The target is the protein-export protein SecB from Azoarcus sp.

Target sequence: MTENAQPMFSIEKIYIKDLSLEVPNAPKIFLERDTPQISVQLRTEGNTVDEGLYEVTLTVTVSATLGEDRSVFLVEVAQAGVFQIRNVPPAELEPVMMIGCPNILFPYAREAVSAAVSRAGFQPIVLAPVNFEALYQQQQAAKEGGDVAIQ

Starting minibinder: QASFSMDYNYNVKVYYPDADDEEDEDETEAARASRVTKAEFLELQREADEGFARVFNRPFFGIQ

The two are predicted to dock like this:
Amino acid sequence: MTENAQPMFSIEKIYIKDLSLEVPNAPKIFLERDTPQISVQLRTEGNTVDEGLYEVTLTVTVSATLGEDRSVFLVEVAQAGVFQIRNVPPAELEPVMMIGCPNILFPYAREAVSAAVSRAGFQPIVLAPVNFEALYQQQQAAKEGGDVAIQ
Amino acid sequence: QASFSMDYNYNVKVYYPDADDEEDEDETEAARASRVTKAEFLELQREADEGFARVFNRPFFGIQ
């Protein structure tokens, strides 16, 4: 009789690898009364640390600008976690790492961004929720189908 | 050792907790496009929760 190992998912550690805040046009930028436009970029990276042990890093870059080129602030957070993922079918590993792990990390990155922006002297902002499943599926469709996207 | 990366082509928006949800007529279109109302924030949260649940609603994890 063949023994079946139980699937395992465990959060081993959550930490910030990099945190930067720039307010390049202080103090005169605080005289501005217009609401900046906010640009947020996300990147997810995964690395094998050891067998069954992975580091996933969600990097969030937040740029606030007035007009075309006047920076209000720039914040970058590299929010990481170490995850144990064992005894899952090979087809399930990528969804867990590319959807599950970023979803777990995102609230931590959201808090770090809010804190940095407030410490920079600007009104609080809160990153809106992200559907990482939808993003993952769009990327998978682009790889398989080319230019005909399913939305 | 395997590695991967994925850049997301997705405009993440922001919520201003200390501001009214009403549209500011002096706000530029670019600034308005980058923010969400509280109602929009909550709807996005519901969608994200559903997507997350589907990852762990698989027989191998035992999530219902």

All structures and outcomes here are computed predictions, plausible but untested by experiment.

## Candidate 1: V12I/E27L

In the starting design, our first incumbent, Val12 rests against target Val40, Leu42 and Val130, while Glu27 grazes target Thr35. Predicted binding is essentially unchanged, so neither substitution is kept. Ile12 has the same hydrophobic partners, and Leu27's closer contact with Thr35 brings no evident benefit.

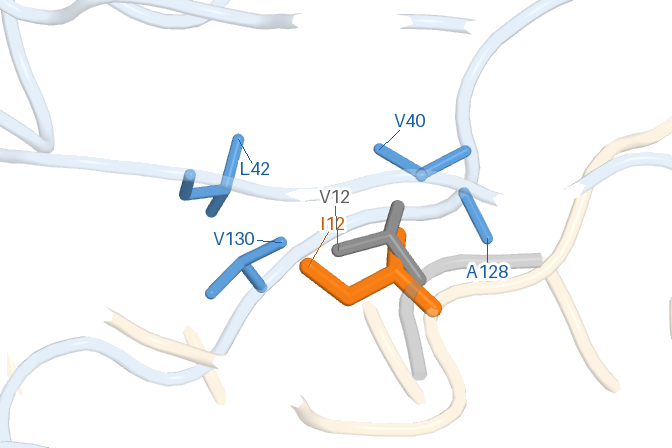
V12I beside target Val40, Leu42 and Val130, with the old side chain gray, the new one orange and target residues blue. Here and below, any dashes link polar atoms that lie close in one sampled model; the discussion ignores those that don't recur across predictions.

## Candidate 2: F4Y/E27M/S34N

Binder Phe4 lies against target Gly46, Met97 and Met98, Glu27 skims target Thr35, and Ser34 hydrogen-bonds to the backbone of target Ile38. This candidate is predicted to bind more tightly and becomes the incumbent. Tyr4 retains both methionines and reaches target Glu94, which may suit its polar tip. Met27 settles against Thr35, and Asn34 preserves the hydrogen bond. Any of them could contribute.

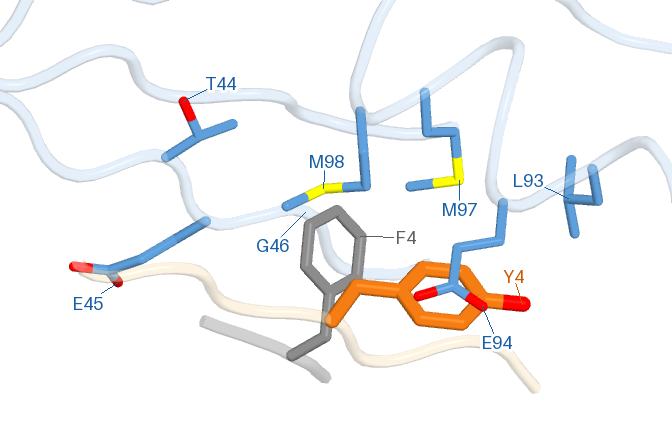
F4Y among target Gly46, Glu94, Met97 and Met98.

## Candidate 3: M6D/M27Y/A48Y

Binder Met6 contacts target Met98, Tyr136 and Gln139, Met27 meets target Thr35, and Ala48 brushes target Asn103 and Pro129. The result is predicted to bind far more weakly and is discarded. Tyr27 keeps its partner, and Tyr48 adds a hydrogen bond to Asn103's backbone. Asp6 forms a salt bridge with target Lys143 but loses Tyr136 and approaches target Glu94, so repulsion and lost hydrophobic contact are plausible causes.

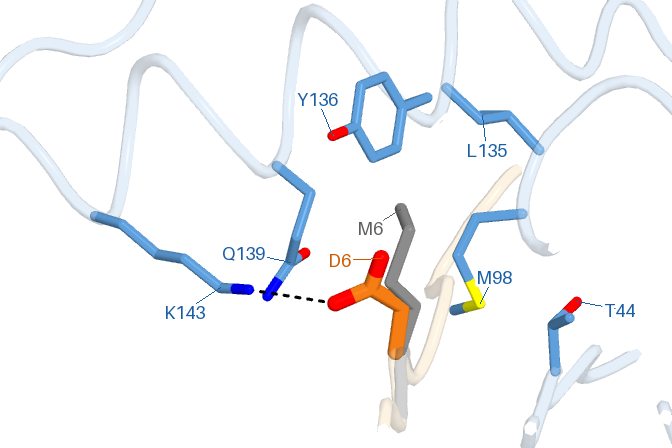
M6D near target Met98, Tyr136, Gln139 and Lys143.

## Candidate 4: Q1H/V12M/A31M

Binder Val12 shares a backbone hydrogen bond with target Val40 and contacts target Leu42 and Val130. Binder Gln1 and Ala31 only skim the surface. Binding is predicted to weaken, and the incumbent stays. Met12 shifts toward target Leu127 and Ala128, while binder Tyr8 loses target Thr44, suggesting that the longer side chain displaces the loop.

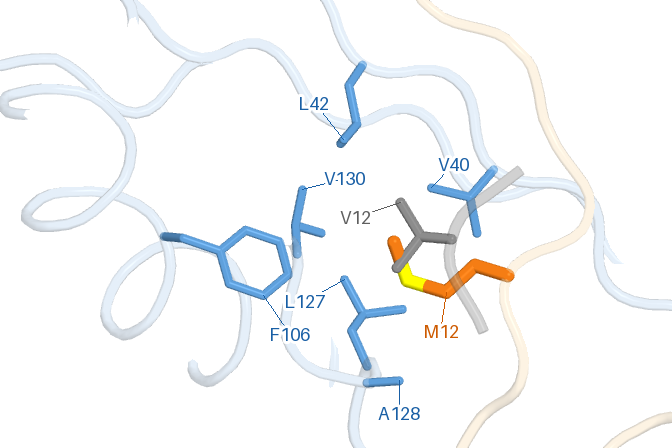
V12M among target Val40, Leu42, Leu127 and Ala128.

## Candidate 5: S5A/A31V

Binder Ser5 lightly touches the target strand around Thr44, and Ala31 grazes target Thr35 through Gln37. The pair is predicted to bind about as tightly as the incumbent and is dropped. Val31 sits closer to Thr35 and Gln37, apparently to little effect.

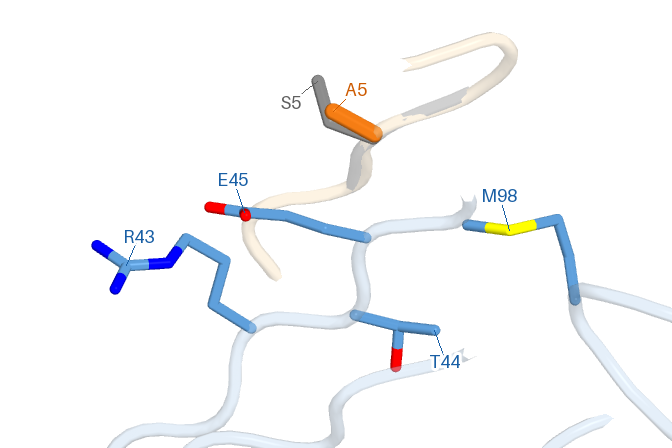
S5A beside target Arg43, Thr44 and Glu45.

## Candidate 6: V55I/P59V

On the binder's second helix, Val55 contacts target Val96 and Ile99, while Pro59 has no lasting partner. Tighter binding is predicted, and both substitutions carry forward. Ile55 keeps its neighbors, and Val59 engages target Val88, Glu92 and Val96. The added hydrophobic contact probably helps, and removing proline may also steady the helix.

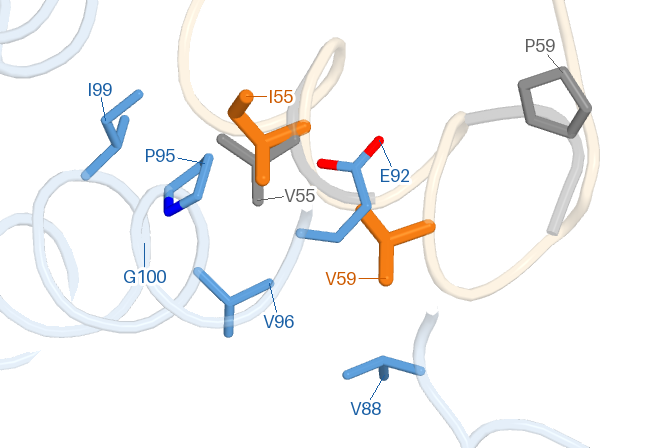
V55I/P59V with target Val88, Glu92, Val96 and Ile99.

## Candidate 7: F52L/R54Y

Binder Phe52 covers target Gly100, Asn103 and Ile104, and Arg54 forms a salt bridge with target Glu133. Predicted binding holds level, leaving the incumbent in place. Leu52 loses Ile104 and Tyr54 gives up the salt bridge, so neither interaction appears essential.

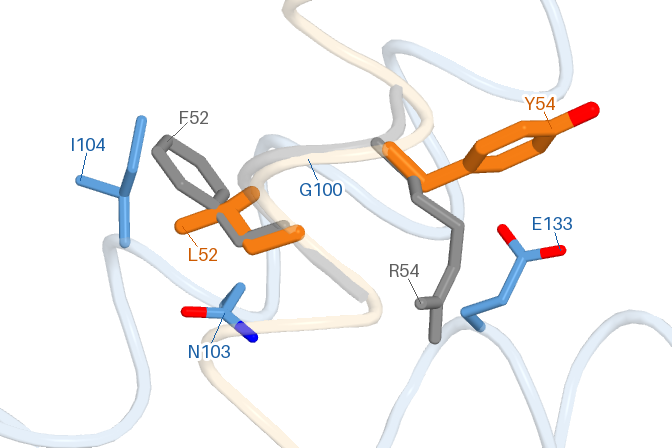
F52L/R54Y with target Gly100, Asn103, Ile104 and Glu133.

## Candidate 8: Y4F/V59P

Both substitutions restore starting residues. Binder Tyr4 touches target Glu94, Met97 and Met98, while Val59 touches target Val88, Glu92 and Val96. The reversion is predicted to bind more weakly and is rejected. Phe4 keeps tyrosine's partners, but Pro59 loses valine's, making position 59 the likelier cause.

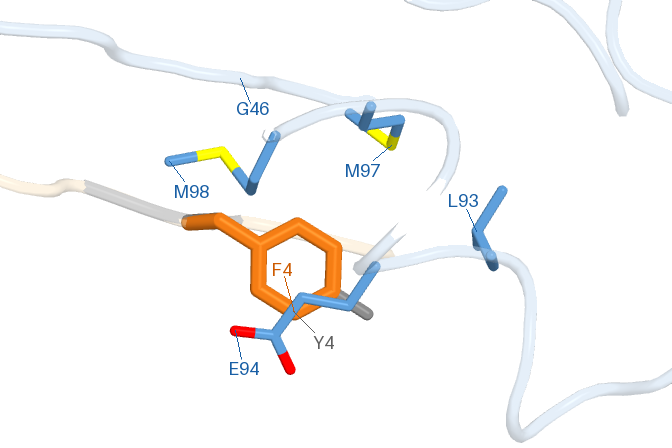
Y4F beside target Glu94, Met97 and Met98.

## Candidate 9: D7E/F56W/R58M

Binder Asp7 meets target Arg43, Phe56 lies against target Phe9 and Gly100, and Arg58 pairs with target Glu92. With no clear change in predicted binding, the incumbent remains. Trp56 adds target Val96, while Glu7 and Met58 make only faint contact. Gains and losses may cancel, or all be small.

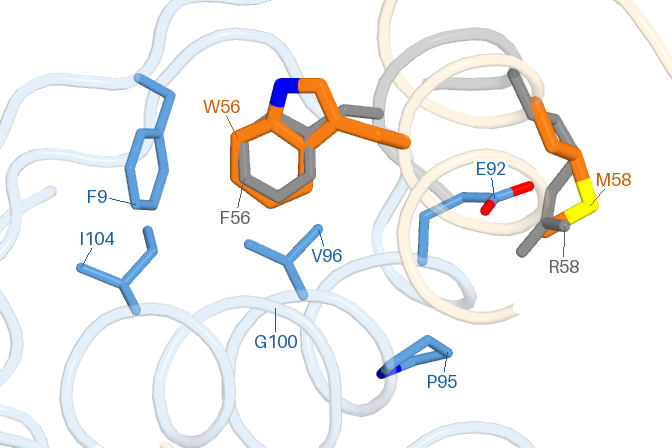
F56W/R58M near target Phe9, Glu92, Val96 and Gly100.

## Candidate 10: D7R/Y15F

Binder Asp7 sits against target Arg43, and Tyr15 holds target Val126 through both backbone and side chain. This candidate is predicted to bind about equally well and is not adopted. Phe15 preserves both interactions, suggesting that the hydroxyl is dispensable. Arg7 seems tolerated despite the like charge on Arg43.

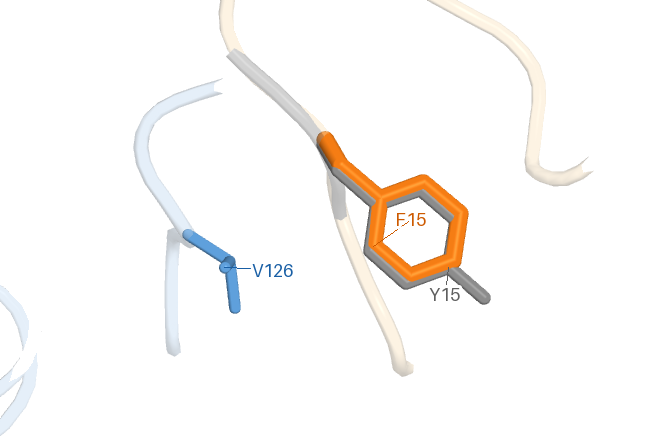
Y15F against target Val126.

## Candidate 11: Y4L/Y8F

Binder Tyr4 contacts target Glu94, Met97 and Met98. Binder Tyr8 nestles among target Leu42, Phe132 and Leu135 and hydrogen-bonds to target Thr44. The prediction is weaker binding, so both tyrosines stay. Leu4 retains its partners, but Phe8 loses Thr44 and Phe132. The missing hydroxyl may matter, although binder Ala2 and Ser3 also lose hydrogen bonds.

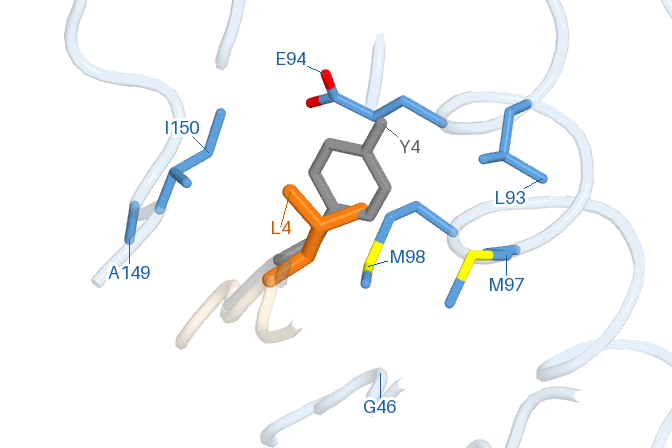
Y4L among target Gly46, Glu94, Met97 and Met98.

## Candidate 12: V12L/R54K

Binder Val12 sits among target Val40, Leu42 and Val130, and Arg54 pairs with target Glu133. Predicted to bind more weakly, this candidate is set aside. Leu12, like Met12, loses Leu42 and the backbone bond to Val40. Lys54 loses the salt bridge, but candidate 7 tolerates that, so a preference for β-branched side chains at position 12 is the likelier explanation.

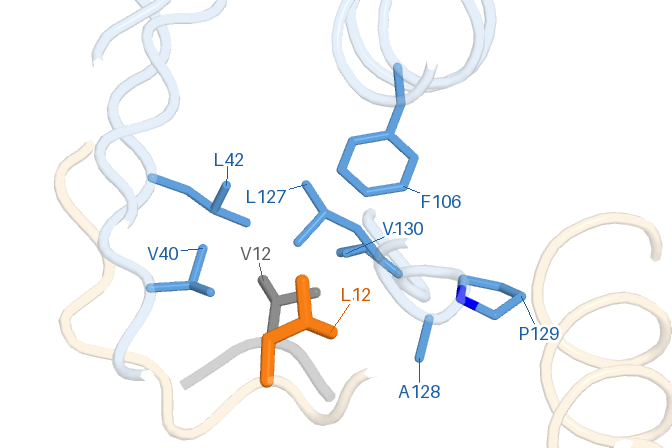
V12L among target Val40, Leu42, Leu127 and Val130.

## Candidate 13: Q1M/Y8I

Binder Gln1 hydrogen-bonds through its backbone to target Thr48, while Tyr8 bonds to target Leu42 and Thr44 and touches target Phe132 and Leu135. The pair is predicted to bind more weakly and is dropped. Met1 still touches Thr48, without the bond, and Ile8 retains only Leu135. Isoleucine probably cannot span the tyrosine's site.

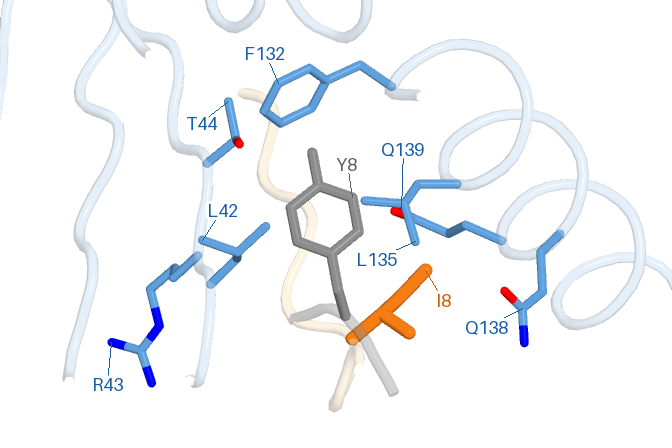
Y8I with target Leu42, Thr44, Phe132 and Leu135.

## Candidate 14: A19L/F52N

Binder Ala19 has no consistent partner, and Phe52 rests on target Gly100, Asn103 and Ile104. The design is predicted to bind more tightly and takes over as incumbent. Leu19 merely grazes target Gln123, whereas Asn52 hydrogen-bonds to Asn103 and the backbone of target Val130, Phe132 and Glu133. Neither phenylalanine nor leucine can make these side-chain bonds, which likely explains the gain, though F52N is not tested alone.

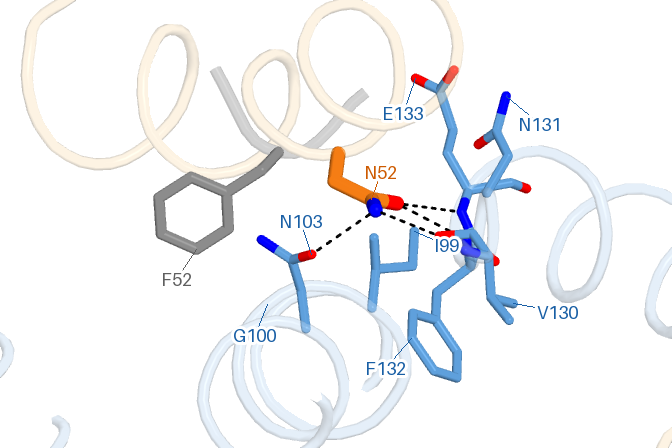
F52N among target Asn103, Val130, Phe132 and Glu133.

## Candidate 15: S3N/D18M

Binder Ser3 hydrogen-bonds to target Asn47, and Asp18 leans on target Pro124. Little changes in predicted binding, and neither substitution is retained. Asn3 loses the bond, apparently cheaply, while Met18 keeps the proline contact.

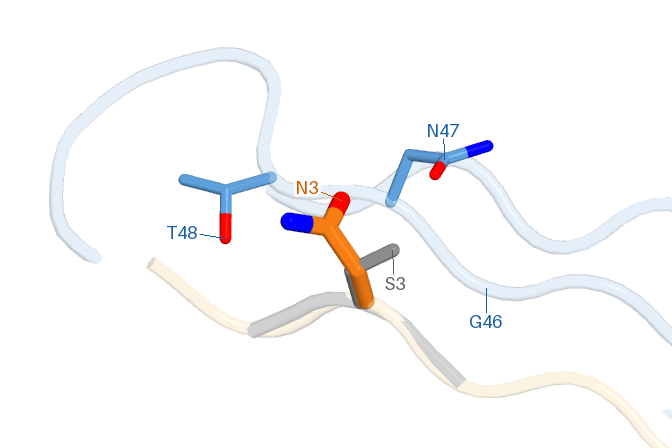
S3N beside target Gly46, Asn47 and Thr48.

## Candidate 16: N11G/K13A/N34I

Binder Asn11, Lys13 and Asn34 hydrogen-bond to the backbone of target Val40, Ala128 and Ile38, respectively. This combination is predicted to bind much more weakly and is rejected. Ala13 keeps its backbone bond, but Gly11 and Ile34 lose the asparagines' bonds, and binder Tyr8 loses its bond to target Thr44. Unsatisfied backbone groups and a floppier loop could both contribute.

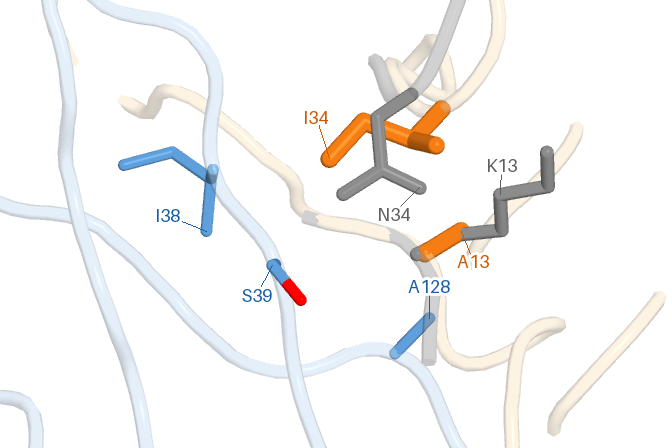
K13A/N34I with target Ile38, Ser39 and Ala128.

## Candidate 17: D18N/V36A

Binder Asp18 touches target Pro124, and Val36 just reaches target Ala128. Binding is predicted to be much the same, so the incumbent stands. Both contacts persist, and position 18 again seems not to need its charge.

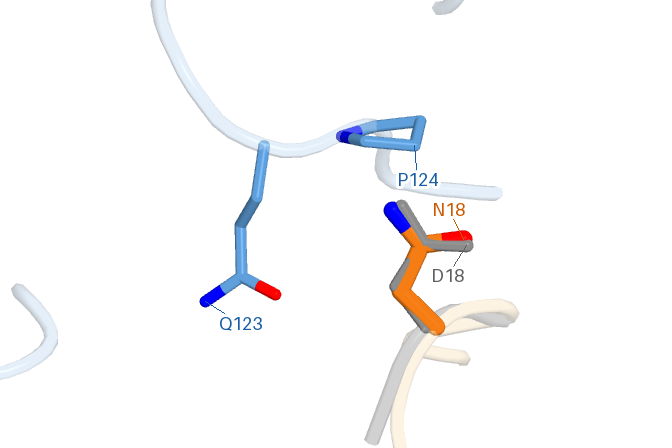
D18N beside target Gln123 and Pro124.

## Candidate 18: Y15V/F56S

Binder Tyr15 lies over target Val126, and Phe56 contacts target Phe9, Gly100 and Ile104. Weaker binding is predicted, and the substitutions are discarded. Val15 keeps only its backbone bond, Ser56 loses steady contact, and binder Asn52 loses its bond to target Val130. Removing the rings probably leaves hydrophobic surface uncovered.

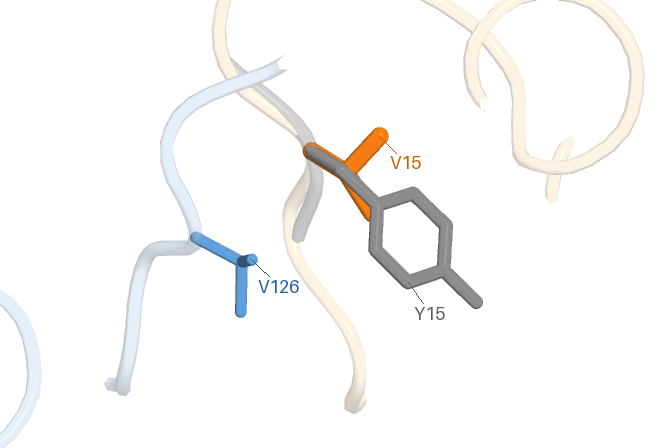
Y15V beside target Val126.

## What SecB wants from a binder

The best design is candidate 14, which carries F4Y/A19L/E27M/S34N/F52N/V55I/P59V and is predicted to bind far more tightly than the start.

Final sequence: QASYSMDYNYNVKVYYPDLDDEEDEDMTEAARANRVTKAEFLELQREADEGNARIFNRVFFGIQ

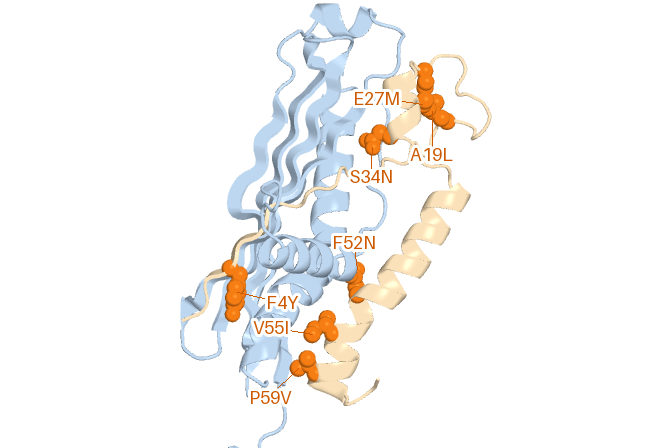
The final complex, with the target pale blue, the binder pale orange and substituted side chains as orange spheres.

The predictions favor a binder strand and loop that pair with the target backbone from Val40 to Thr48. Along this stretch, they favor an aromatic residue at binder position 4, methionine at 6, tyrosine at 8 and valine or isoleucine at 12. Hydrogen-bonding side chains at 11 and 34 appear to suit the target's strand edge, and an aromatic ring at 15 covers target Val126.

On the binder's second helix, they favor asparagine at 52, facing target backbone groups, with hydrophobic residues at 55 and 59 around target Val96 and an aromatic at 56. Charges at binder positions 7, 18, 54 and 58 seem negotiable.

The predictions argue against aspartate at 6, phenylalanine or isoleucine at 8, leucine or methionine at 12, proline at 59, removing the asparagines at 11 and 34, and shrinking 15 and 56. Because every candidate combines substitutions, each preference remains an inference.